A nanobody against a Streptomyces helix-hairpin-helix protein

The target is a helix-hairpin-helix domain-containing protein from Streptomyces, possibly one domain of it.

Target sequence: MPTPTAEELLASVSGLSPNQAQQIADHIDQCRDLLTAGTGMDTVQQHLKDQGVPIIRAILITTRLIGDHPSKLRAAREIVECSPARTPDTAPSRPKHPAP

Starting nanobody (VHH): EVQLVESGGGLVQPGGSLRLSCAASGFIFGWFGMGWFRQAPGQEREFVALIRSGDGSTDYSDSAKGRFTISRDNAKNTVYLQMNSLKPEDTGVYFCAATWGFRRFSREEEAYYWGQGTQVTVSS

Backbone model:
Amino acid sequence: MPTPTAEELLASVSGLSPNQAQQIADHIDQCRDLLTAGTGMDTVQQHLKDQGVPIIRAILITTRLIGDHPSKLRAAREIVECSPARTPDTAPSRPKHPAP
Amino acid sequence: EVQLVESGGGLVQPGGSLRLSCAASGFIFGWFGMGWFRQAPGQEREFVALIRSGDGSTDYSDSAKGRFTISRDNAKNTVYLQMNSLKPEDTGVYFCAATWGFRRFSREEEAYYWGQGTQVTVSS
């Protein structure tokens, strides 16, 4: 029943049931498809929020999307917690501008 | 191993032009926003330009708007910065960066990978 990604998650992340691992694997696959289509990481984080994925699980998923790096976990936390999808903001739904 | 390798820097007179290139390897280029930062001696690294992976939208610093153009070629894993009407204050080391494209462009919080930099000197 579990896909290869779900089997890897069961082996590497303690406390997951097979159903939880498969749900996480499905989200990882969806997010990879979004990135490959060129939608960008902000769209990925919006998708996860729209799917009801909690922040802690979104961080796990995001670590599987961003390549190996000494600061991978910190980067994943920043991506999720600071994303437009999850940050309260007074300027709704406009493209973000870089700071001058 | 991830590499971002800048080239195209050099010495140019005020009003001149340069085109910087950044060749990327070791990661899935199309997943990342790509950008350019610069650093003058004794200054902090500052944002110059960003091109996003998705819709290819761009953002520029106030000092770069109207003079610099960022572009990318996903087939060649390369990002470019065309710099026109160069001024002495554009002098510095220009760094290529790969980023996940969030709202801020500080090098510690927005850039995931950095190149080694290429020197641009605008001088008579």
């Amino acid at each position: 029943m579990p896909t290869p990604t779900a089997e890897e998650l069961l082996a590497s992340v303690s406390g997951l049931s097979p159903n939880q691992a498969q749900q996480i694997a499905d989200h990882i696959d969806q997010c990879r498809d979004l990135l490959t289509a060129g939608t960008g990481m902000d769209t990925v984080q919006q998708h996860l929020k729209d799917q009801g994925v909690p922040i802690i699980r979104a961080i796990l998923i995001t670590t599987r999307l961003i390549g190996d790096h000494p600061s991978k976990l910190r980067a994943a936390r920043e991506i999720v917690e600071c994303s437009p999808a999850r940050t309260p903001d007074t300027a709704p739904s406009r493209p973000k501008h870089p700071a001058p | 191993e991830v590499q971002l390798v800048e080239s195209g820097g050099g010495l140019v007179q005020p009003g001149g032009s340069l085109r910087l290139s950044c060749a990327a390897s070791g990661f899935i280029f199309g997943w990342f926003g790509m950008g350019w930062f610069r650093q003058a001696p004794g200054q902090e690294r500052e944002f110059v330009a960003l091109i996003r992976s998705g819709d290819g939208s761009t953002d520029y610093s106030d000092s770069a708007k109207g003079r610099f153009t960022i572009s990318r070629d996903n087939a060649k894993n390369t990002v470019y910065l065309q710099m026109n009407s160069l001024k002495p204050e554009d002098t510095g080391v220009y760094f290529c960066a790969a980023t996940w494209g969030f709202r801020r462009f500080s090098r510690e919080e927005e850039a995931y990978y950095w190149g080694q930099g290429t020197q641009v000197t605008v001088s008579s």

The target site combines hydrophobic helical residues (Leu35, Met41, Ile66, Ile79), charged neighbors (Arg32, Lys72, Glu78) and loops around Thr39 and His69. Numbering is sequential along each chain, with no antibody scheme, and every swap is in the binder. Nothing here is measured: both structures and binding outcomes are computed.

1. Tyr113Ala removes a CDR3 ring that only grazes target Asp68. Assuming the binder acquires this swap, the complex is predicted to be less stable. No reliable pose emerges, and so faint a contact does not explain the loss. The starting design remains the current lead.

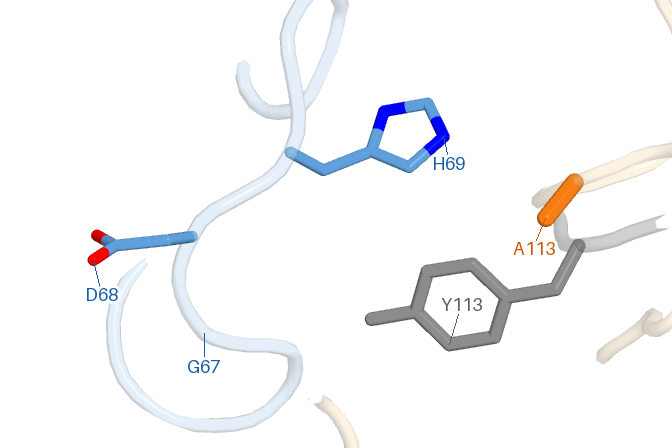
Tyr113Ala near target Gly67, Asp68 and His69, with the old side chain gray, the new one orange and target residues blue. These views use one predicted model apiece and draw its polar contacts as dashes; the text follows the consensus of the predictions, so the two can differ.

2. Gly54Val adds a branched side chain where CDR2 brushes target Gly38, Thr39 and Gly40. With valine introduced, predicted affinity falls. The binder's placement becomes uncertain, perhaps because valine crowds the target loop or restricts a backbone shape that glycine allows.

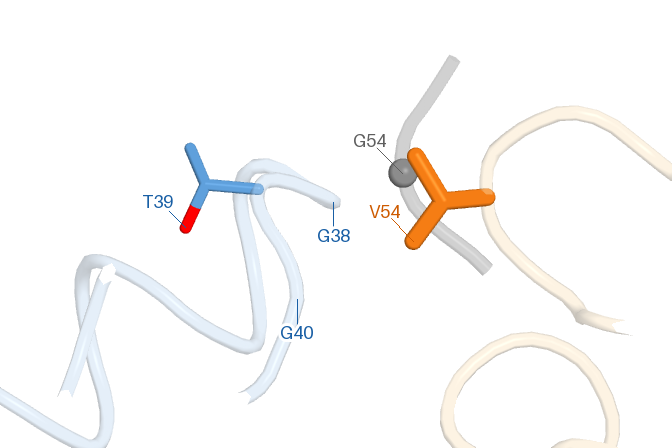
Gly54Val beside target Gly38, Thr39 and Gly40.

3. Arg52Ser+Arg103Tyr replaces a CDR2 arginine with no lasting target contact and a CDR3 arginine resting on target Cys82 and Pro84. Following these swaps, modeled binding is reduced. No dependable pose results, and the effects of the two swaps cannot be separated.

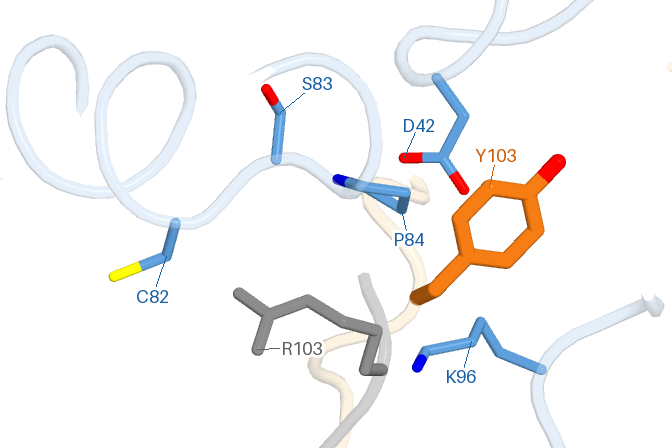
Arg103Tyr laid onto the earlier pose, near target Cys82, Ser83 and Pro84.

4. Phe105Glu+Ser106Leu changes two CDR3 residues, neither in steady contact with the target. Where both swaps are made, predicted affinity climbs sharply, and this variant becomes the current lead. The new residues also lack steady contacts, but the pose shifts. The pair may act indirectly by reshaping CDR3, and neither swap can be credited alone.

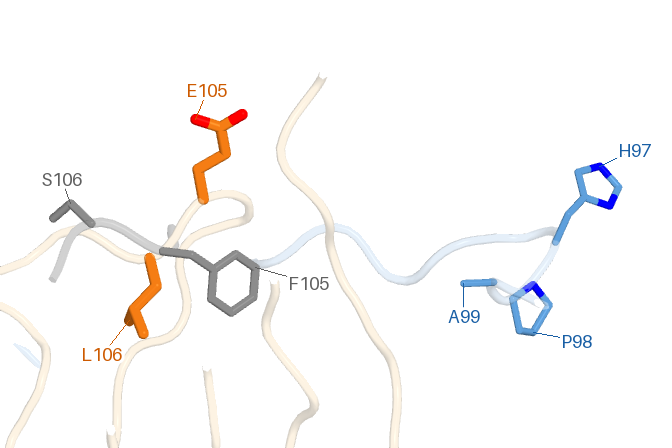
Phe105Glu+Ser106Leu with target His97, Pro98 and Ala99.

5. Phe102Trp enlarges a CDR3 ring lying against target Met41, Asp42, Ile79, Ser83 and Pro84. As modeled, the swap appears to impair binding. Tryptophan keeps most of those contacts, adds Cys82 and trades packing against Ile79 for a hydrogen bond to its backbone. The extra bulk may suit this partly polar patch poorly.

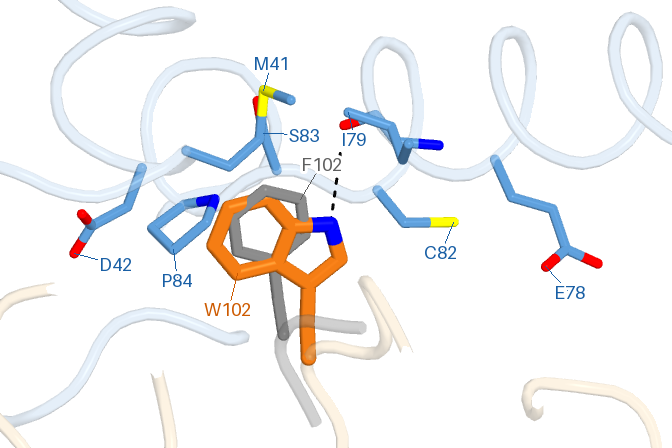
Phe102Trp among target Met41, Asp42, Ile79, Cys82 and Pro84.

6. Gly54Gln puts a long polar side chain where glycine skims the target loop from Gly38 to Gly40. Assuming the binder takes on glutamine, the complex is expected to be less stable. Only a light touch on Gly38 remains. Since valine also loses, the difficulty may be size or backbone freedom more than polarity.

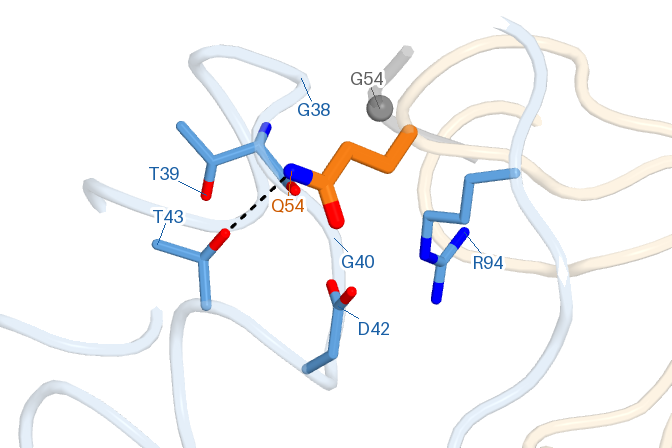
Gly54Gln near target Gly38, Thr39, Gly40 and Asp42.

7. Tyr112Trp alters a CDR3 residue that nestles against target Ile66, Gly67, His69 and Ala75. The tyrosine hydrogen-bonds to the Ile66 and Gly67 backbones, and its own backbone bonds to His69. With tryptophan introduced, computed affinity falls. The pose shifts and the ring reaches Lys72, but the bonds to Gly67 and His69 disappear, which probably outweighs that gain.

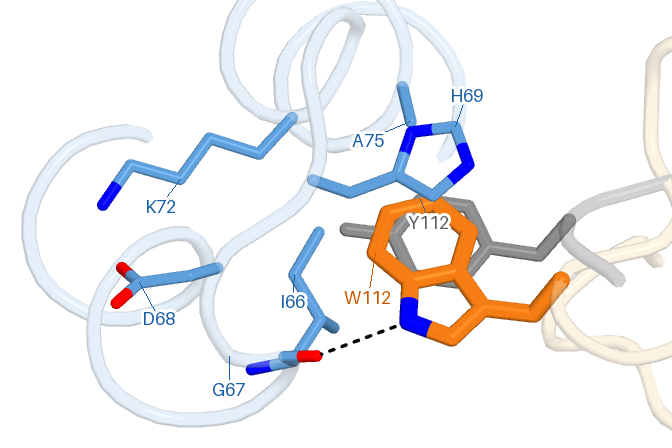
Tyr112Trp with target Ile66, Gly67, His69, Lys72 and Ala75.

8. Tyr113Phe removes the hydroxyl from a ring that, in the current lead, leans on target His69. Following the swap, predicted binding is reduced. Phenylalanine still meets His69, so the contacts leave the loss unexplained.

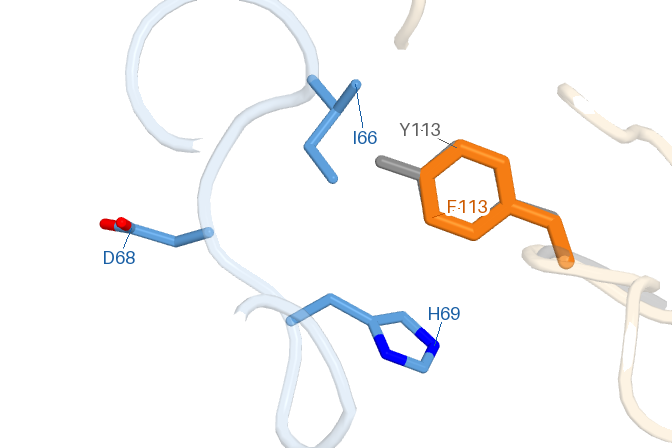
Tyr113Phe near target Ile66, Asp68 and His69.

9. Gly54Pro stiffens CDR2 where it lightly meets target Gly38, Thr39 and Gly40. Where this swap is made, predicted affinity drops steeply. The binder finds no convincing placement. Proline restricts the backbone more than valine or glutamine does, so all three losses fit a need for glycine's conformational freedom.

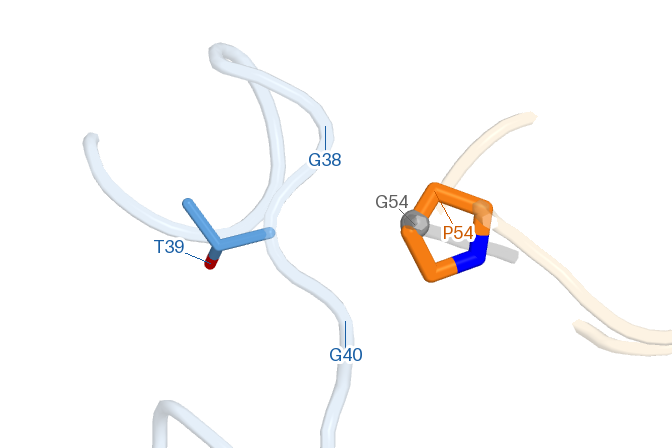
Gly54Pro beside target Gly38, Thr39 and Gly40.

10. Trp100Leu+Tyr112Phe changes two CDR3 aromatics. Trp100 covers target Leu35, Met41, Ile66 and Ile79, while Tyr112 hydrogen-bonds to target Ile66, Gly67 and His69. Modeled together, the swaps appear to impair binding severely. No trustworthy pose remains, plausibly because a broad hydrophobic surface and a bonding hydroxyl are lost at once.

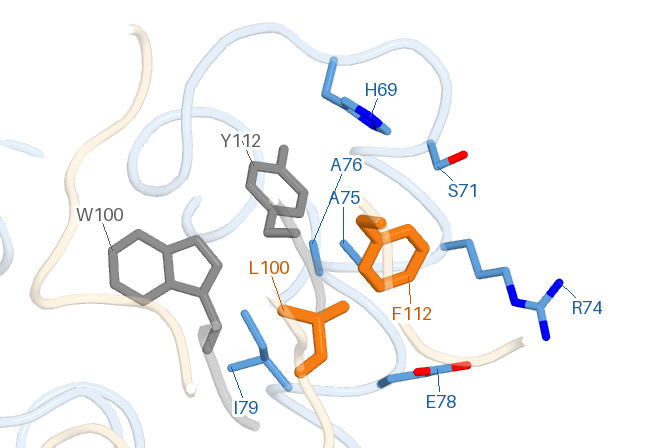
Trp100Leu+Tyr112Phe with target His69, Arg74, Ala75, Glu78 and Ile79.

11. Tyr112Phe alone removes the hydroxyl from the tyrosine bonded to the target backbone at Ile66 and Gly67. Assuming the binder acquires only this swap, the complex is predicted to be less stable. The ring still contacts Ile66, His69 and Ala75, but the hydrogen bonds vanish, the likely cost. The loss is milder than in variant 10, suggesting that Trp100Leu adds harm there.

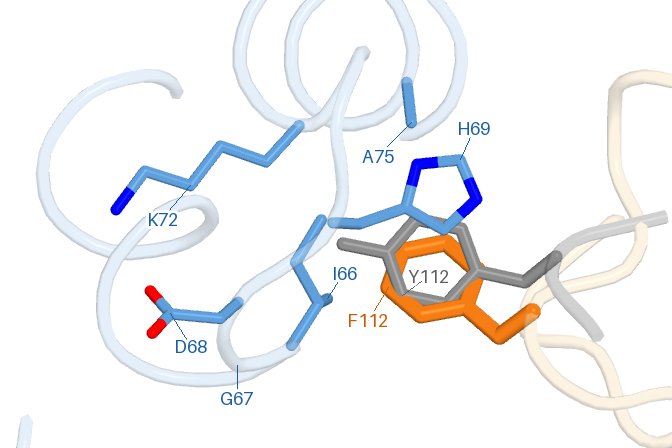
Tyr112Phe with target Ile66, Gly67, His69 and Ala75.

12. Arg52Leu puts a hydrophobic residue in place of the CDR2 arginine that has no persistent target partner. With leucine introduced, predicted affinity falls. Leucine finds no partner either, so the contacts offer no explanation. Arginine may help support the binder's own loops.

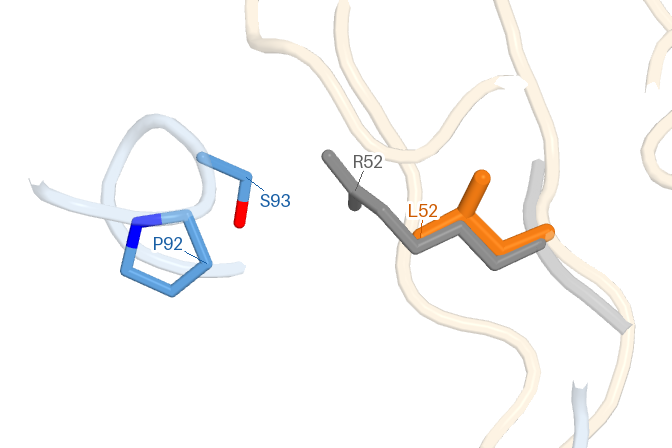
Arg52Leu with target Pro92 and Ser93.

13. Phe102Ser replaces the ring against target Met41, Asp42, Ile79, Ser83 and Pro84 with a small polar group. Following the swap, modeled binding is enhanced, and this variant becomes the current lead. Serine gives up the packing and hydrogen-bonds to Asp42. A hydroxyl probably suits that carboxylate better than a bulky ring does, consistent with the tryptophan result.

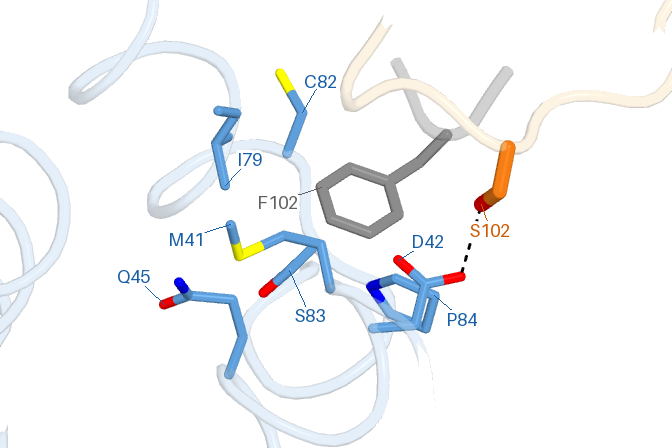
Phe102Ser near target Met41, Asp42, Ile79 and Pro84.

14. Trp100Ile removes the indole that spans target Leu35, Met41, Ile66 and Ile79 and now also hydrogen-bonds to the Ile66 backbone. Where this swap is made, computed affinity drops sharply. The pose is no longer well defined. Like leucine, isoleucine is hydrophobic but lacks tryptophan's flat face and side-chain hydrogen-bond donor, either of which may matter.

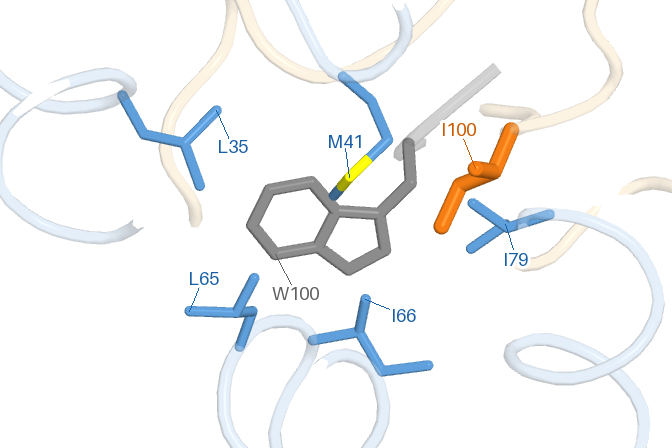
Trp100Ile among target Leu35, Met41, Ile66 and Ile79.

15. Trp31Tyr+Asp55Ser changes CDR1 and CDR2. Trp31 rests against target Arg32 and Leu35 and hydrogen-bonds to Thr36, while Asp55 just reaches target Gly38. The modeled pair appears to impair binding greatly. The binder cannot be placed with confidence, and either swap or both could be responsible.

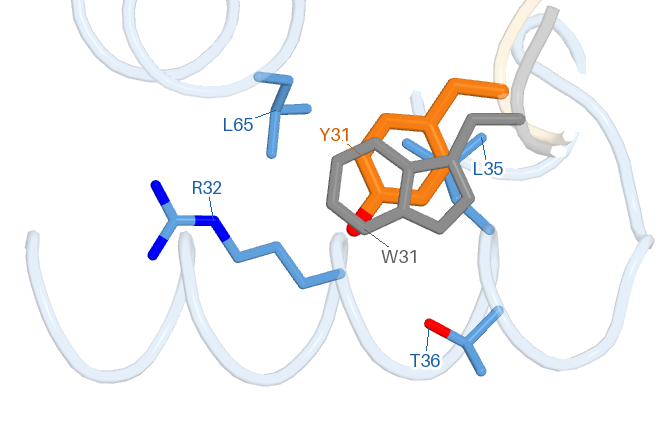
Trp31Tyr near target Arg32, Leu35 and Thr36.

16. Trp31Ala leaves only a methyl group in place of the side chain engaging target Arg32, Leu35 and Thr36. Assuming the binder acquires alanine, the complex is predicted to be more stable, and this variant becomes the current lead. Ala31 keeps the Leu35 contact, and the pose shifts. Binder Ile28 now meets target Arg32 and Leu35, and binder Phe32 meets target Ile66. Binder Trp100 leaves Leu35 and Met41 and loses its bond to Ile66. Removing bulk seems to let more of CDR1 settle onto the target, which a tyrosine might still obstruct.

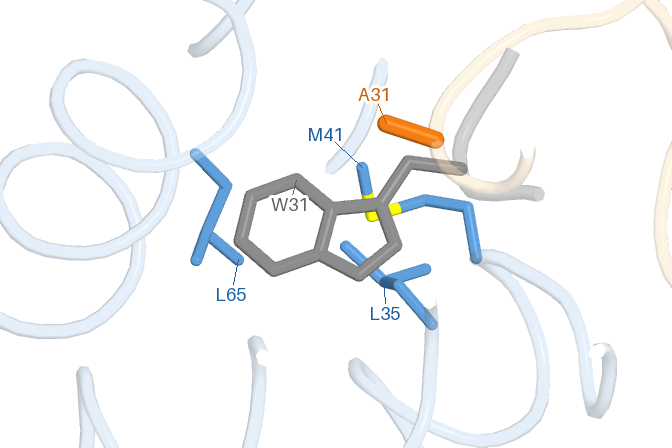
Trp31Ala, with the old binder laid onto the new pose, near target Leu35, Met41 and Leu65.

17. Gly101Ser adds a small polar side chain at a CDR3 position with no consistent target contact. With serine introduced, predicted affinity holds about steady, and the current lead keeps glycine. Serine makes no lasting contact either, which probably explains the tolerance.

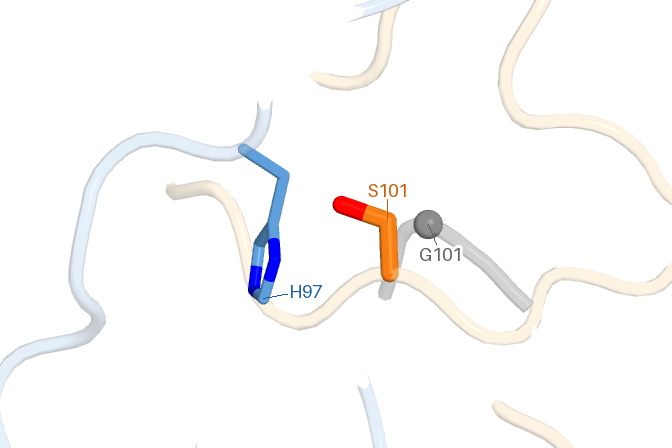
Gly101Ser with target His97.

18. Gly30Ala adds a methyl group where CDR1 grazes target Leu35 and Gly40. Following the swap, computed binding is reduced. Alanine sits against Leu35 and the pose shifts, so the closer local contact may come at the expense of the wider fit.

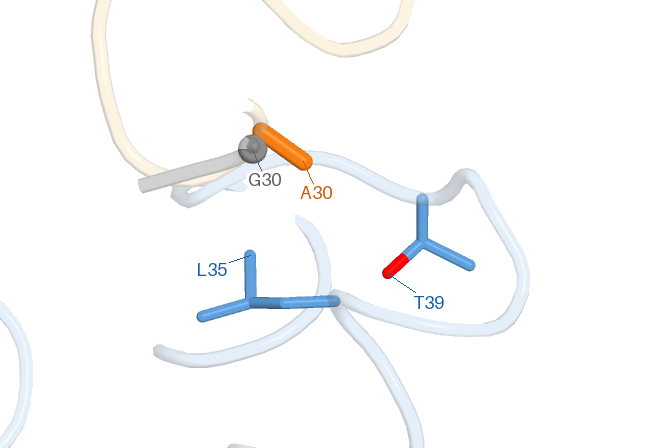
Gly30Ala beside target Leu35 and Thr39.

The best design overall is variant 16, which carries Trp31Ala+Phe102Ser+Phe105Glu+Ser106Leu. It is predicted to bind far better than the start, and its interface is modeled with confidence.

Final sequence: EVQLVESGGGLVQPGGSLRLSCAASGFIFGAFGMGWFRQAPGQEREFVALIRSGDGSTDYSDSAKGRFTISRDNAKNTVYLQMNSLKPEDTGVYFCAATWGSRRELREEEAYYWGQGTQVTVSS

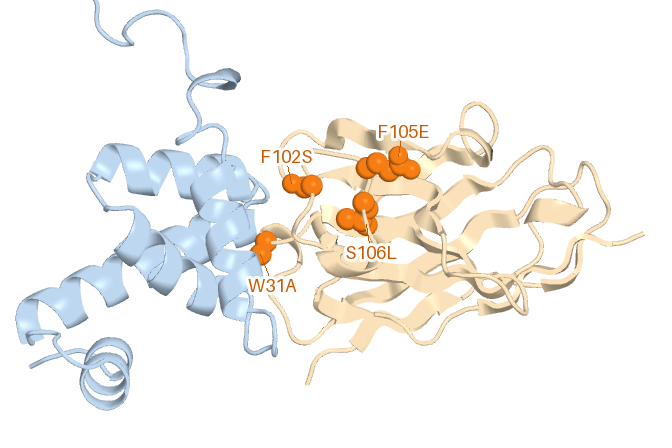
The final complex, with the target pale blue, the binder pale orange and side chains that differ from the start as orange spheres.

The predictions favor a binder anchored by CDR3 aromatics that also form hydrogen bonds. In the final pose, Trp100 lies against target Arg74, Ala75, Glu78 and Ile79 and bonds to Glu78. Tyr112 contacts target Ile66, His69, Lys72 and Ala75, bonding to the Gly67 backbone and, through its own backbone, to His69. Tyr113 bonds to the target backbone at Ile66. In CDR1, a small residue at position 31 is favored, with hydrophobic Ile28 and Phe32 covering target Arg32, Leu35 and Ile66.

Elsewhere in the binder, the predictions favor small, polar Ser102 and the Glu105 and Leu106 pair, although none holds a steady target contact in the final pose. Binder Glu110 sits near the like-charged target Glu78, a possible liability that no variant tests. The predictions argue against aliphatic residues at binder position 100 and against replacing Tyr112, Tyr113, Gly30, Gly54 or Arg52, even though the last three make little or no contact with the target.